The target was the ENTH domain of the clathrin coat assembly protein AP180 from Arabidopsis thaliana. The site spanned helical surfaces and adjoining polar loops, and the starting design was a helical minibinder of 74 residues.

Target sequence: TGGGDLTTLEVAILKATSHDEEVPIDDRLVTEILGIISSKKSHAASCAAAIGRRIGRTRNWIVALKSLVLVLRIFQDGDPYFPREVLHAMKRGAKILNLSSFRDDSNSCPWDFTAFVRTFALYLDERLDCFLTGKLQR

Starting binder sequence: PSLPEQYLRARRRYREKMDRLRKGDVPSDAAVDRVMDEAMELEGEMDRLFARMTPAERAYVRRESPKLRRAVMP

In silico complex, binder last:
């Protein structure tokens, strides 16, 4: 059961963070991800890890931004243990909210998009404490 | 083929694979994993090609993506 659920989770994350600039984040995919991580306690950790692999591998600001928006949506509406799993993954070296080294060379003004991604990640990192303490920021 | 043409070809293939995943038109779990891997390989290919493009070439492929604002700003 775990293998099929994890594959479904990874597919949903890939679709929600699509490289395609013409495809917006689909609220139905977000809802699906929220449902999967609520169904089994280990899935919050798997979700954080999968998102971290996505952000850590990408040089594309659209993928990075969609990944951070997904993180925010899960912080707001998802499993209450997800913020702790994000913190745990970052302590082990995953690049989820620590994106100081992120760079997208895809634009004649790459600093604008790269700076936006880095600033948004920093904002979420500063707000992580609020999500970790729970219900006040949901 | 030029860098923009290679990029646009990779993007069409990427969209086809993502559409298959979205519609569930994949016959098995093993096939799902392969389609996902192929889609991610195409993402890397697009990024590598884009990094080699001039600003003019980058602008050209962006004109073939008129809905960029929508993808970021839902």
């Amino acid at each position: 059961t775990g293998g099929g659920d994890l594959t479904t989770l990874e597919v949903a994350i890939l679709k929600a963070t699509s490289h395609d600039e013409e495809v917006p984040i689909d609220d139905r995919l977000v809802t699906e991800i929220l449902g999967i991580i609520s169904s089994k306690k280990s899935h919050a950790a798997s979700c954080a890890a999968a998102i971290g692999r996505r952000i850590g591998r990408t040089r594309n600001w659209i993928v990075a931004l969609k990944s951070l928006v997904l993180v925010l949506r899960i912080f707001q509406d998802g499993d209450p243990y997800f913020p702790r799993e994000v913190l745990h993954a970052m302590k082990r070296g995953a690049k989820i909210l620590n994106l100081s080294s992120f760079r997208d060379d895809s634009n004649s003004c790459p600093w604008d998009f790269t700076a936006f991604v880095r600033t948004f990640a920093l904002y979420l990192d500063e707000r992580l404490d609020c999500f970790l303490t729970g219900k006040l920021q949901r | 083929p030029s860098l923009p043409e290679q990029y646009l070809r990779a993007r069409r293939r990427y969209r086809e694979k993502m559409d298959r995943l979205r519609k569930g038109d994949v016959p098995s779990d093993a096939a799902v994993d392969r389609v996902m891997d192929e889609a991610m390989e195409l993402e890397g290919e697009m990024d590598r090609l884009f990094a080699r493009m001039t600003p003019a070439e980058r602008a050209y492929v962006r004109r073939e993506s008129p809905k960029l604002r929508r993808a970021v700003m839902p």

All structures and binding outcomes came from computational prediction, and none was measured.

Initially, binder Met18 and Met36 covered a patch around target Leu14. Binder Tyr14, Glu43, Met46 and Asp47 surrounded target His19, and Glu43 also formed a salt bridge with target Arg54. Each variant was made from, and compared with, the best design at that point, termed the parent. Replacements always refer to binder positions.

Leu21→Met + Ser65→Tyr was predicted to be a far worse binder. Leu21 in helix 1 had grazed target Val11, Leu14 and Lys15, while Ser65 in helix 3 had hydrogen-bonded to target Glu21. The variant could not be placed reliably. A bulky ring may not have fitted where serine did, but neither replacement was tested alone.

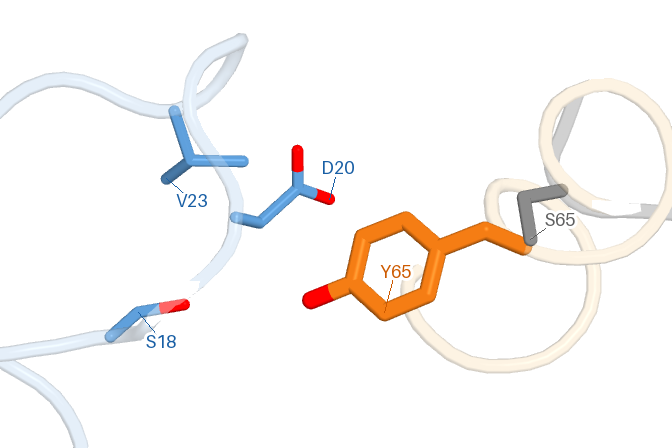
Ser65→Tyr near target Ser18, Asp20 and Val23, with the parent overlaid on the new pose (old side chain gray, new orange, target residues blue). Dashes in these pictures mark polar contacts in a single prediction; the description keeps to bonds found in a majority of the models.

The modelled interaction of the Pro74→Ile variant probably lost strength. The terminal proline had lacked a stable partner, whereas isoleucine lay against target Glu21. The binder shifted, and its Leu68 and Ala71 stopped packing against that glutamate, so the new contact may have come at the expense of existing ones.

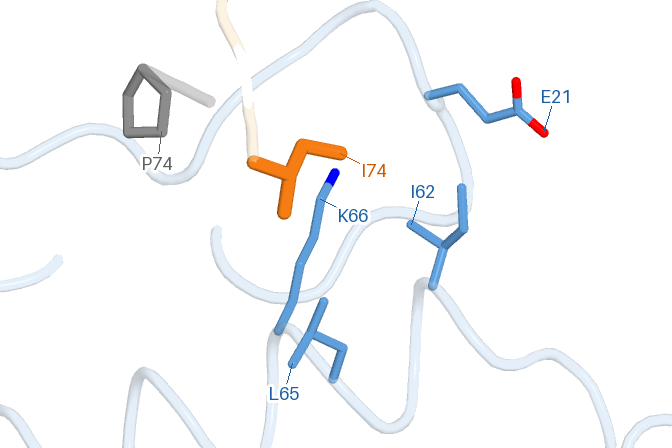
Pro74→Ile near target Glu21, Ile62, Leu65 and Lys66, with the parent overlaid on the new pose.

For Arg15→Tyr + Asp33→Lys, predicted binding was far lower. Arg15 in helix 1 had formed salt bridges with target Asp20 and Glu22, and Asp33 in helix 2 had just reached target Thr7. The pair removed one charge and reversed another, but no dependable pose emerged to show which mattered.

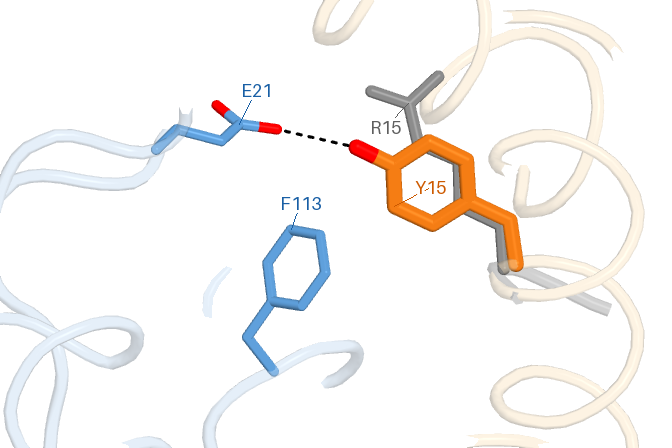
Arg15→Tyr near target Glu21 and Phe113, with the parent overlaid on the new pose.

Asp37→Glu + Met46→Leu strengthened computed binding, and both helix 2 replacements were carried forward. Position 37 had no persistent target contact before or after. Leucine, like methionine, rested against target His19, and may have done so with less loss of flexibility. Some packing elsewhere disappeared, and the gain could not be assigned to either replacement.

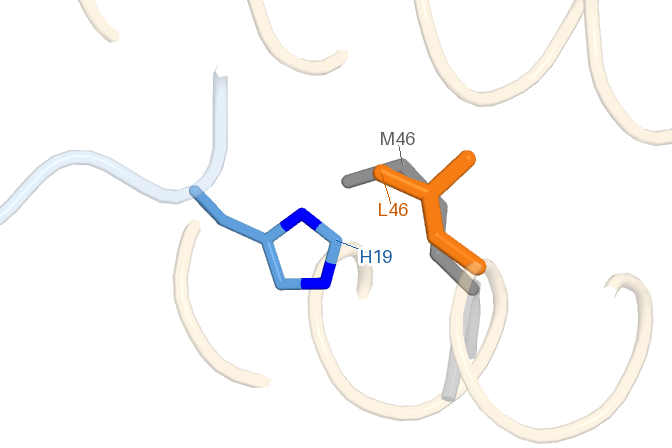
Met46→Leu beside target His19.

Against the target, Asp19→Gln + Leu46→Thr made for a far worse predicted binder. Asp19 in helix 1 had lacked a stable partner, while Leu46 had touched target His19. No reliable pose was found. Threonine, being shorter and more polar, plausibly covered the histidine poorly, although the glutamine could also have contributed.

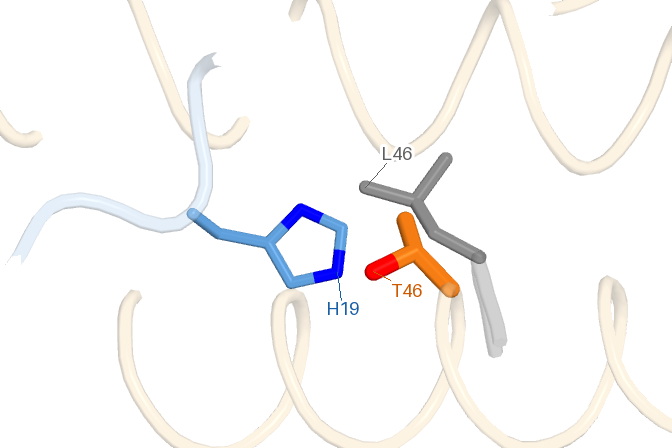
Leu46→Thr beside target His19.

The expected affinity of the Asp29→Arg + Met73→Phe variant was lower than the parent's. Asp29 in helix 2 had only brushed target Thr7, whereas arginine hydrogen-bonded to it and to the backbone of target Gly2 and Gly3. In the binder's tail, Phe73 met target Leu65 and Phe116, where methionine had been unengaged. These additions apparently failed to offset losses elsewhere, including the hydrogen bond from binder Asp47 to target Asn60.

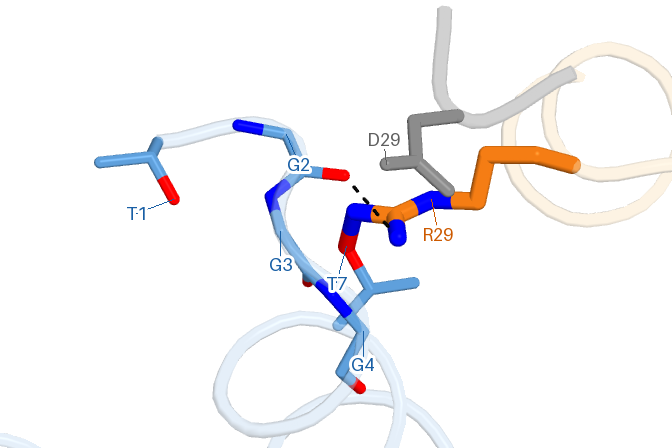
Asp29→Arg near target Thr1, Gly2, Gly3, Gly4 and Thr7.

Leu46→Phe + Pro74→Gln was modelled as a far worse binder. Phenylalanine kept the contact with target His19, and position 74 remained unengaged. The pose moved, however, breaking the links from binder Arg15 to target Glu22 and from binder Asp47 to target Asn60. The larger ring may have crowded the histidine, although its effect was not isolated.

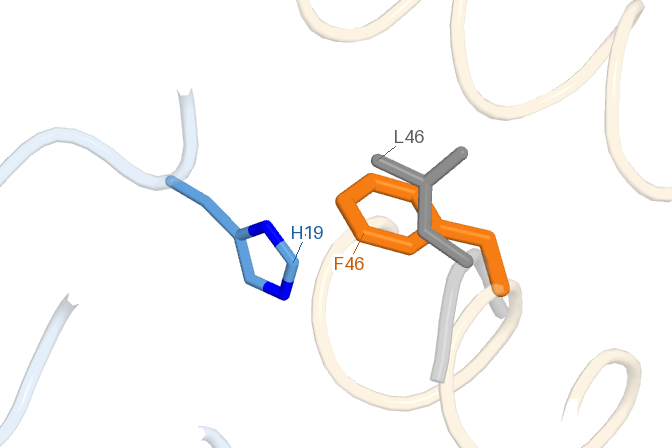
Leu46→Phe beside target His19.

The predicted interaction of the Arg22→Tyr + Ala71→Gln variant kept roughly the parent's strength. Tyrosine in helix 1 packed against target Lys15, removing a close pairing of positive charges, and Gln71 in helix 3 reached target Pro24, where alanine had lacked a partner. These seemingly favorable contacts did not explain the neutral result, and the parent was retained.

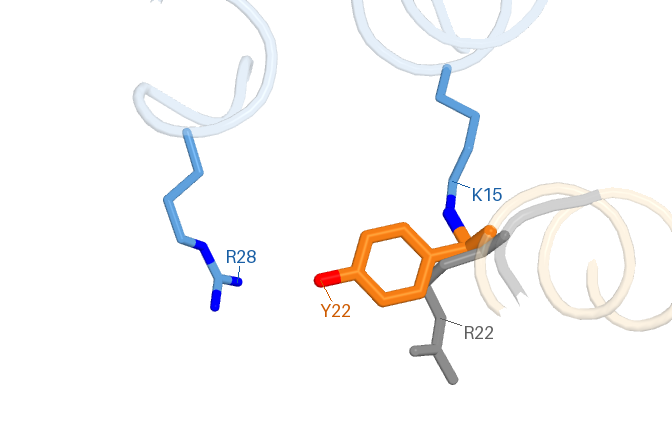
Arg22→Tyr near target Lys15 and Arg28.

For Arg13→Ala, computed binding was about steady, and the replacement was not kept. Neither side chain at this helix 1 position engaged the target, which suggested that the arginine contributed little to the interface, although a few contacts changed elsewhere.

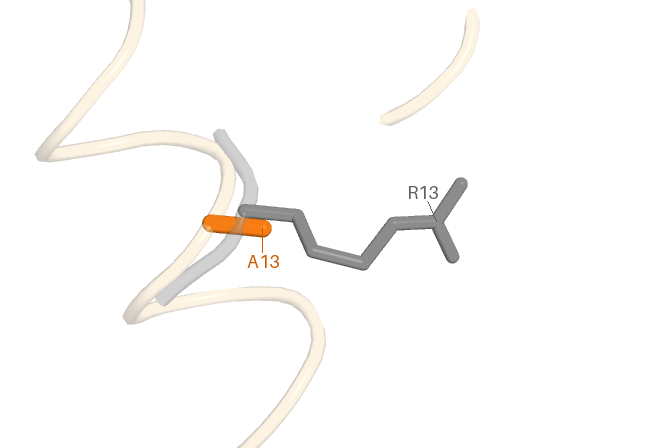
Arg13→Ala, with no target residue near enough to be drawn.

Tyr14→Thr + Asp47→His greatly weakened predicted binding. Tyr14 in helix 1 had lain against target His19 and hydrogen-bonded to its backbone, while Asp47 in helix 2 had hydrogen-bonded to target His19 and Asn60. The variant had no trustworthy placement. Altering two partners of the same histidine probably disrupted a central anchor, though their separate shares remained unknown.

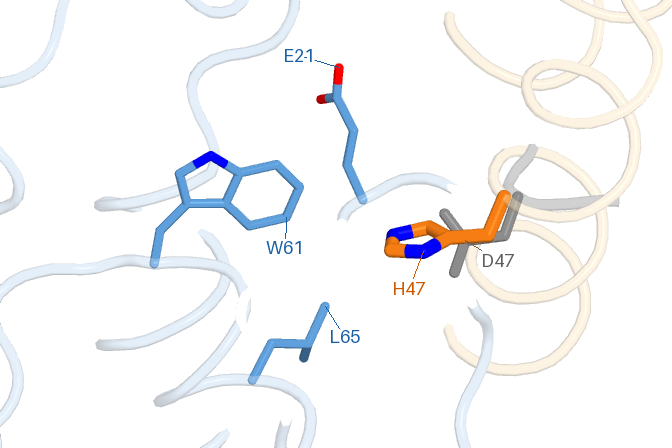
Asp47→His near target Glu21, Trp61 and Leu65, with the parent overlaid on the new pose.

Asp19→Glu + Arg69→His made for a worse modelled binder. Position 19 stayed out of contact, and histidine in helix 3 lost the marginal contact of Arg69 with target Glu22. Reduced positive charge near this acidic loop, or loss of the bond between binder Asp47 and target Asn60, may have contributed, but the contacts offered no clear cause.

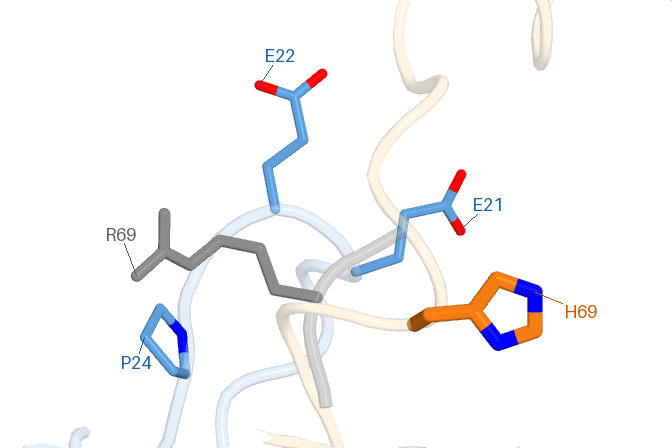
Arg69→His near target Glu21, Glu22 and Pro24.

The expected affinity of the Asp19→Asn variant was higher, and it became the parent. Neither the acid nor the neutral amide held a lasting target contact, and binder Arg58 lost its packing against target Ser108. The contacts did not account for the improvement.

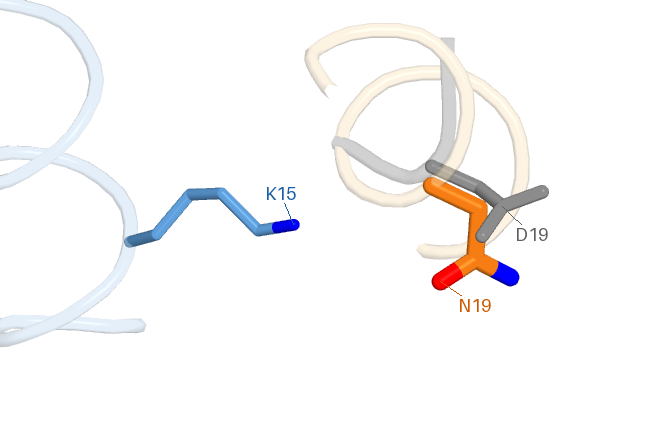
Asp19→Asn near target Lys15.

Arg15→Tyr + Arg22→Lys was predicted to be a better binder, and both replacements were carried forward. Tyrosine exchanged the salt bridge to target Asp20 for a hydrogen bond and packing, while Lys22, like arginine, only skimmed target Lys15. In the shifted pose, binder Arg11 hydrogen-bonded to target His19, and binder Glu37 formed a salt bridge with target Arg57. The earlier poor result with Tyr15 therefore probably depended on the accompanying Asp33→Lys or on the different parent.

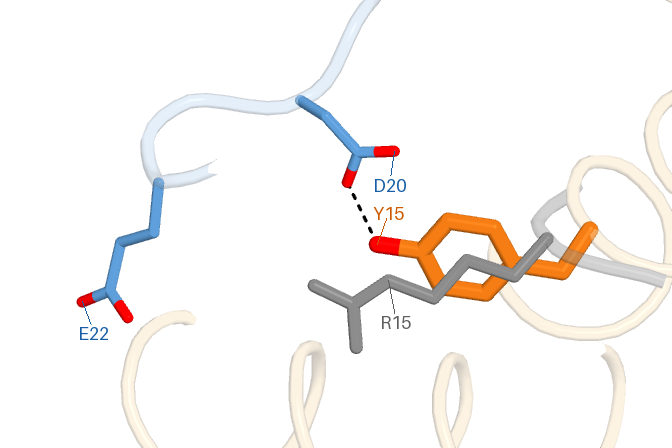
Arg15→Tyr near target Asp20 and Glu22.

The computed interaction of the Asn19→Asp variant kept about the parent's strength, so asparagine stayed. Position 19 again had no stable partner, although binder Asp47, Phe50 and Arg58 gained contacts. This neutral reversal suggested that the earlier benefit of asparagine depended on the surrounding sequence or pose.

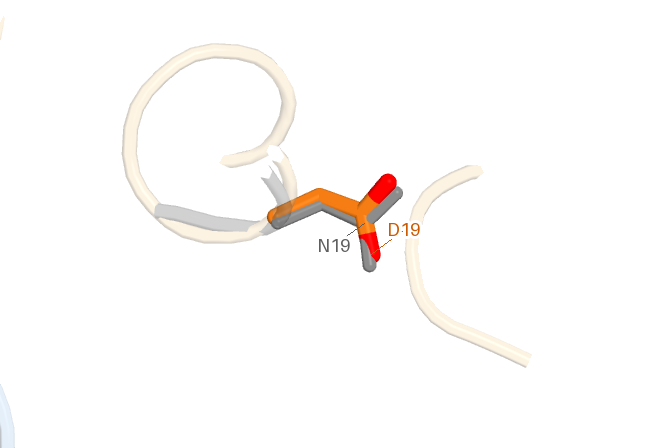
Asn19→Asp, with no target residue near enough to be drawn.

For Ala51→Arg + Arg69→His, predicted binding was essentially unchanged, and the parent was retained. Ala51 in helix 2 had been unengaged. Arginine formed salt bridges with target Asp104 and Asp105 and hydrogen-bonded to the backbone of target Arg59, but also approached that residue's positive charge. His69 preserved packing against target Val23 and added a hydrogen bond to target Asp20. Repulsion and the cost of stripping water from charged groups may have cancelled the gains.

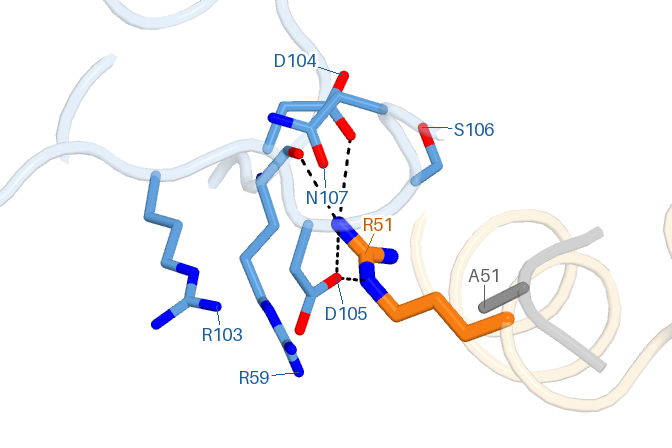
Ala51→Arg near target Arg59 and the segment from Arg103 to Asn107.

The best design overall carried Arg15→Tyr + Asp19→Asn + Arg22→Lys + Asp37→Glu + Met46→Leu. It was predicted to bind far better than the starting design, through a confidently modelled interface.

Final binder sequence: PSLPEQYLRARRRYYEKMNRLKKGDVPSDAAVDRVMEEAMELEGELDRLFARMTPAERAYVRRESPKLRRAVMP

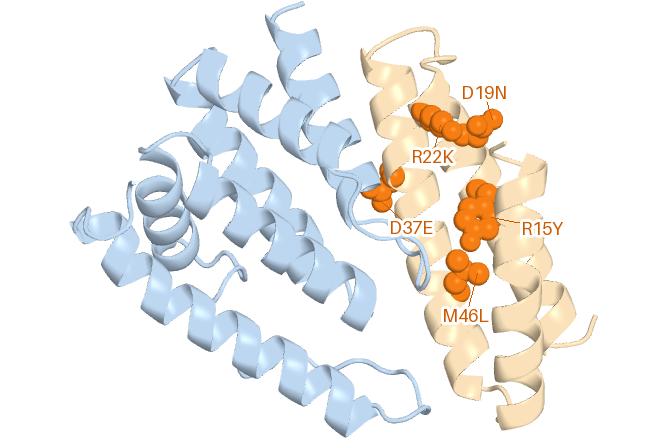
The whole final complex, with the target pale blue, the binder pale orange and side chains that differ from the start as orange spheres.

Taken together, the predictions favored a binder that enclosed target His19, using an aromatic hydrogen-bonding residue at 14, acids at 43 and 47, a medium-sized aliphatic residue at 46 and, in the final pose, arginine at 11. Hydrophobic binder residues at 18, 21 and 36 covered the patch around target Val11 and Leu14. Tyrosine at 15, introduced alongside Lys22, suited target Asp20, while binder Glu37, Glu43 and Arg62 complemented the charges of target Arg57, Arg54 and Glu21, respectively. On the evidence of paired replacements, the predictions disfavored small polar or aromatic residues at 46, joint loss of Tyr14 and Asp47, and possibly lysine at 33 or tyrosine at 65. Variants that added peripheral contacts at 29, 51, 71, 73 or 74 brought no predicted gain, so preserving the arrangement around target His19 appeared to matter more than enlarging the interface.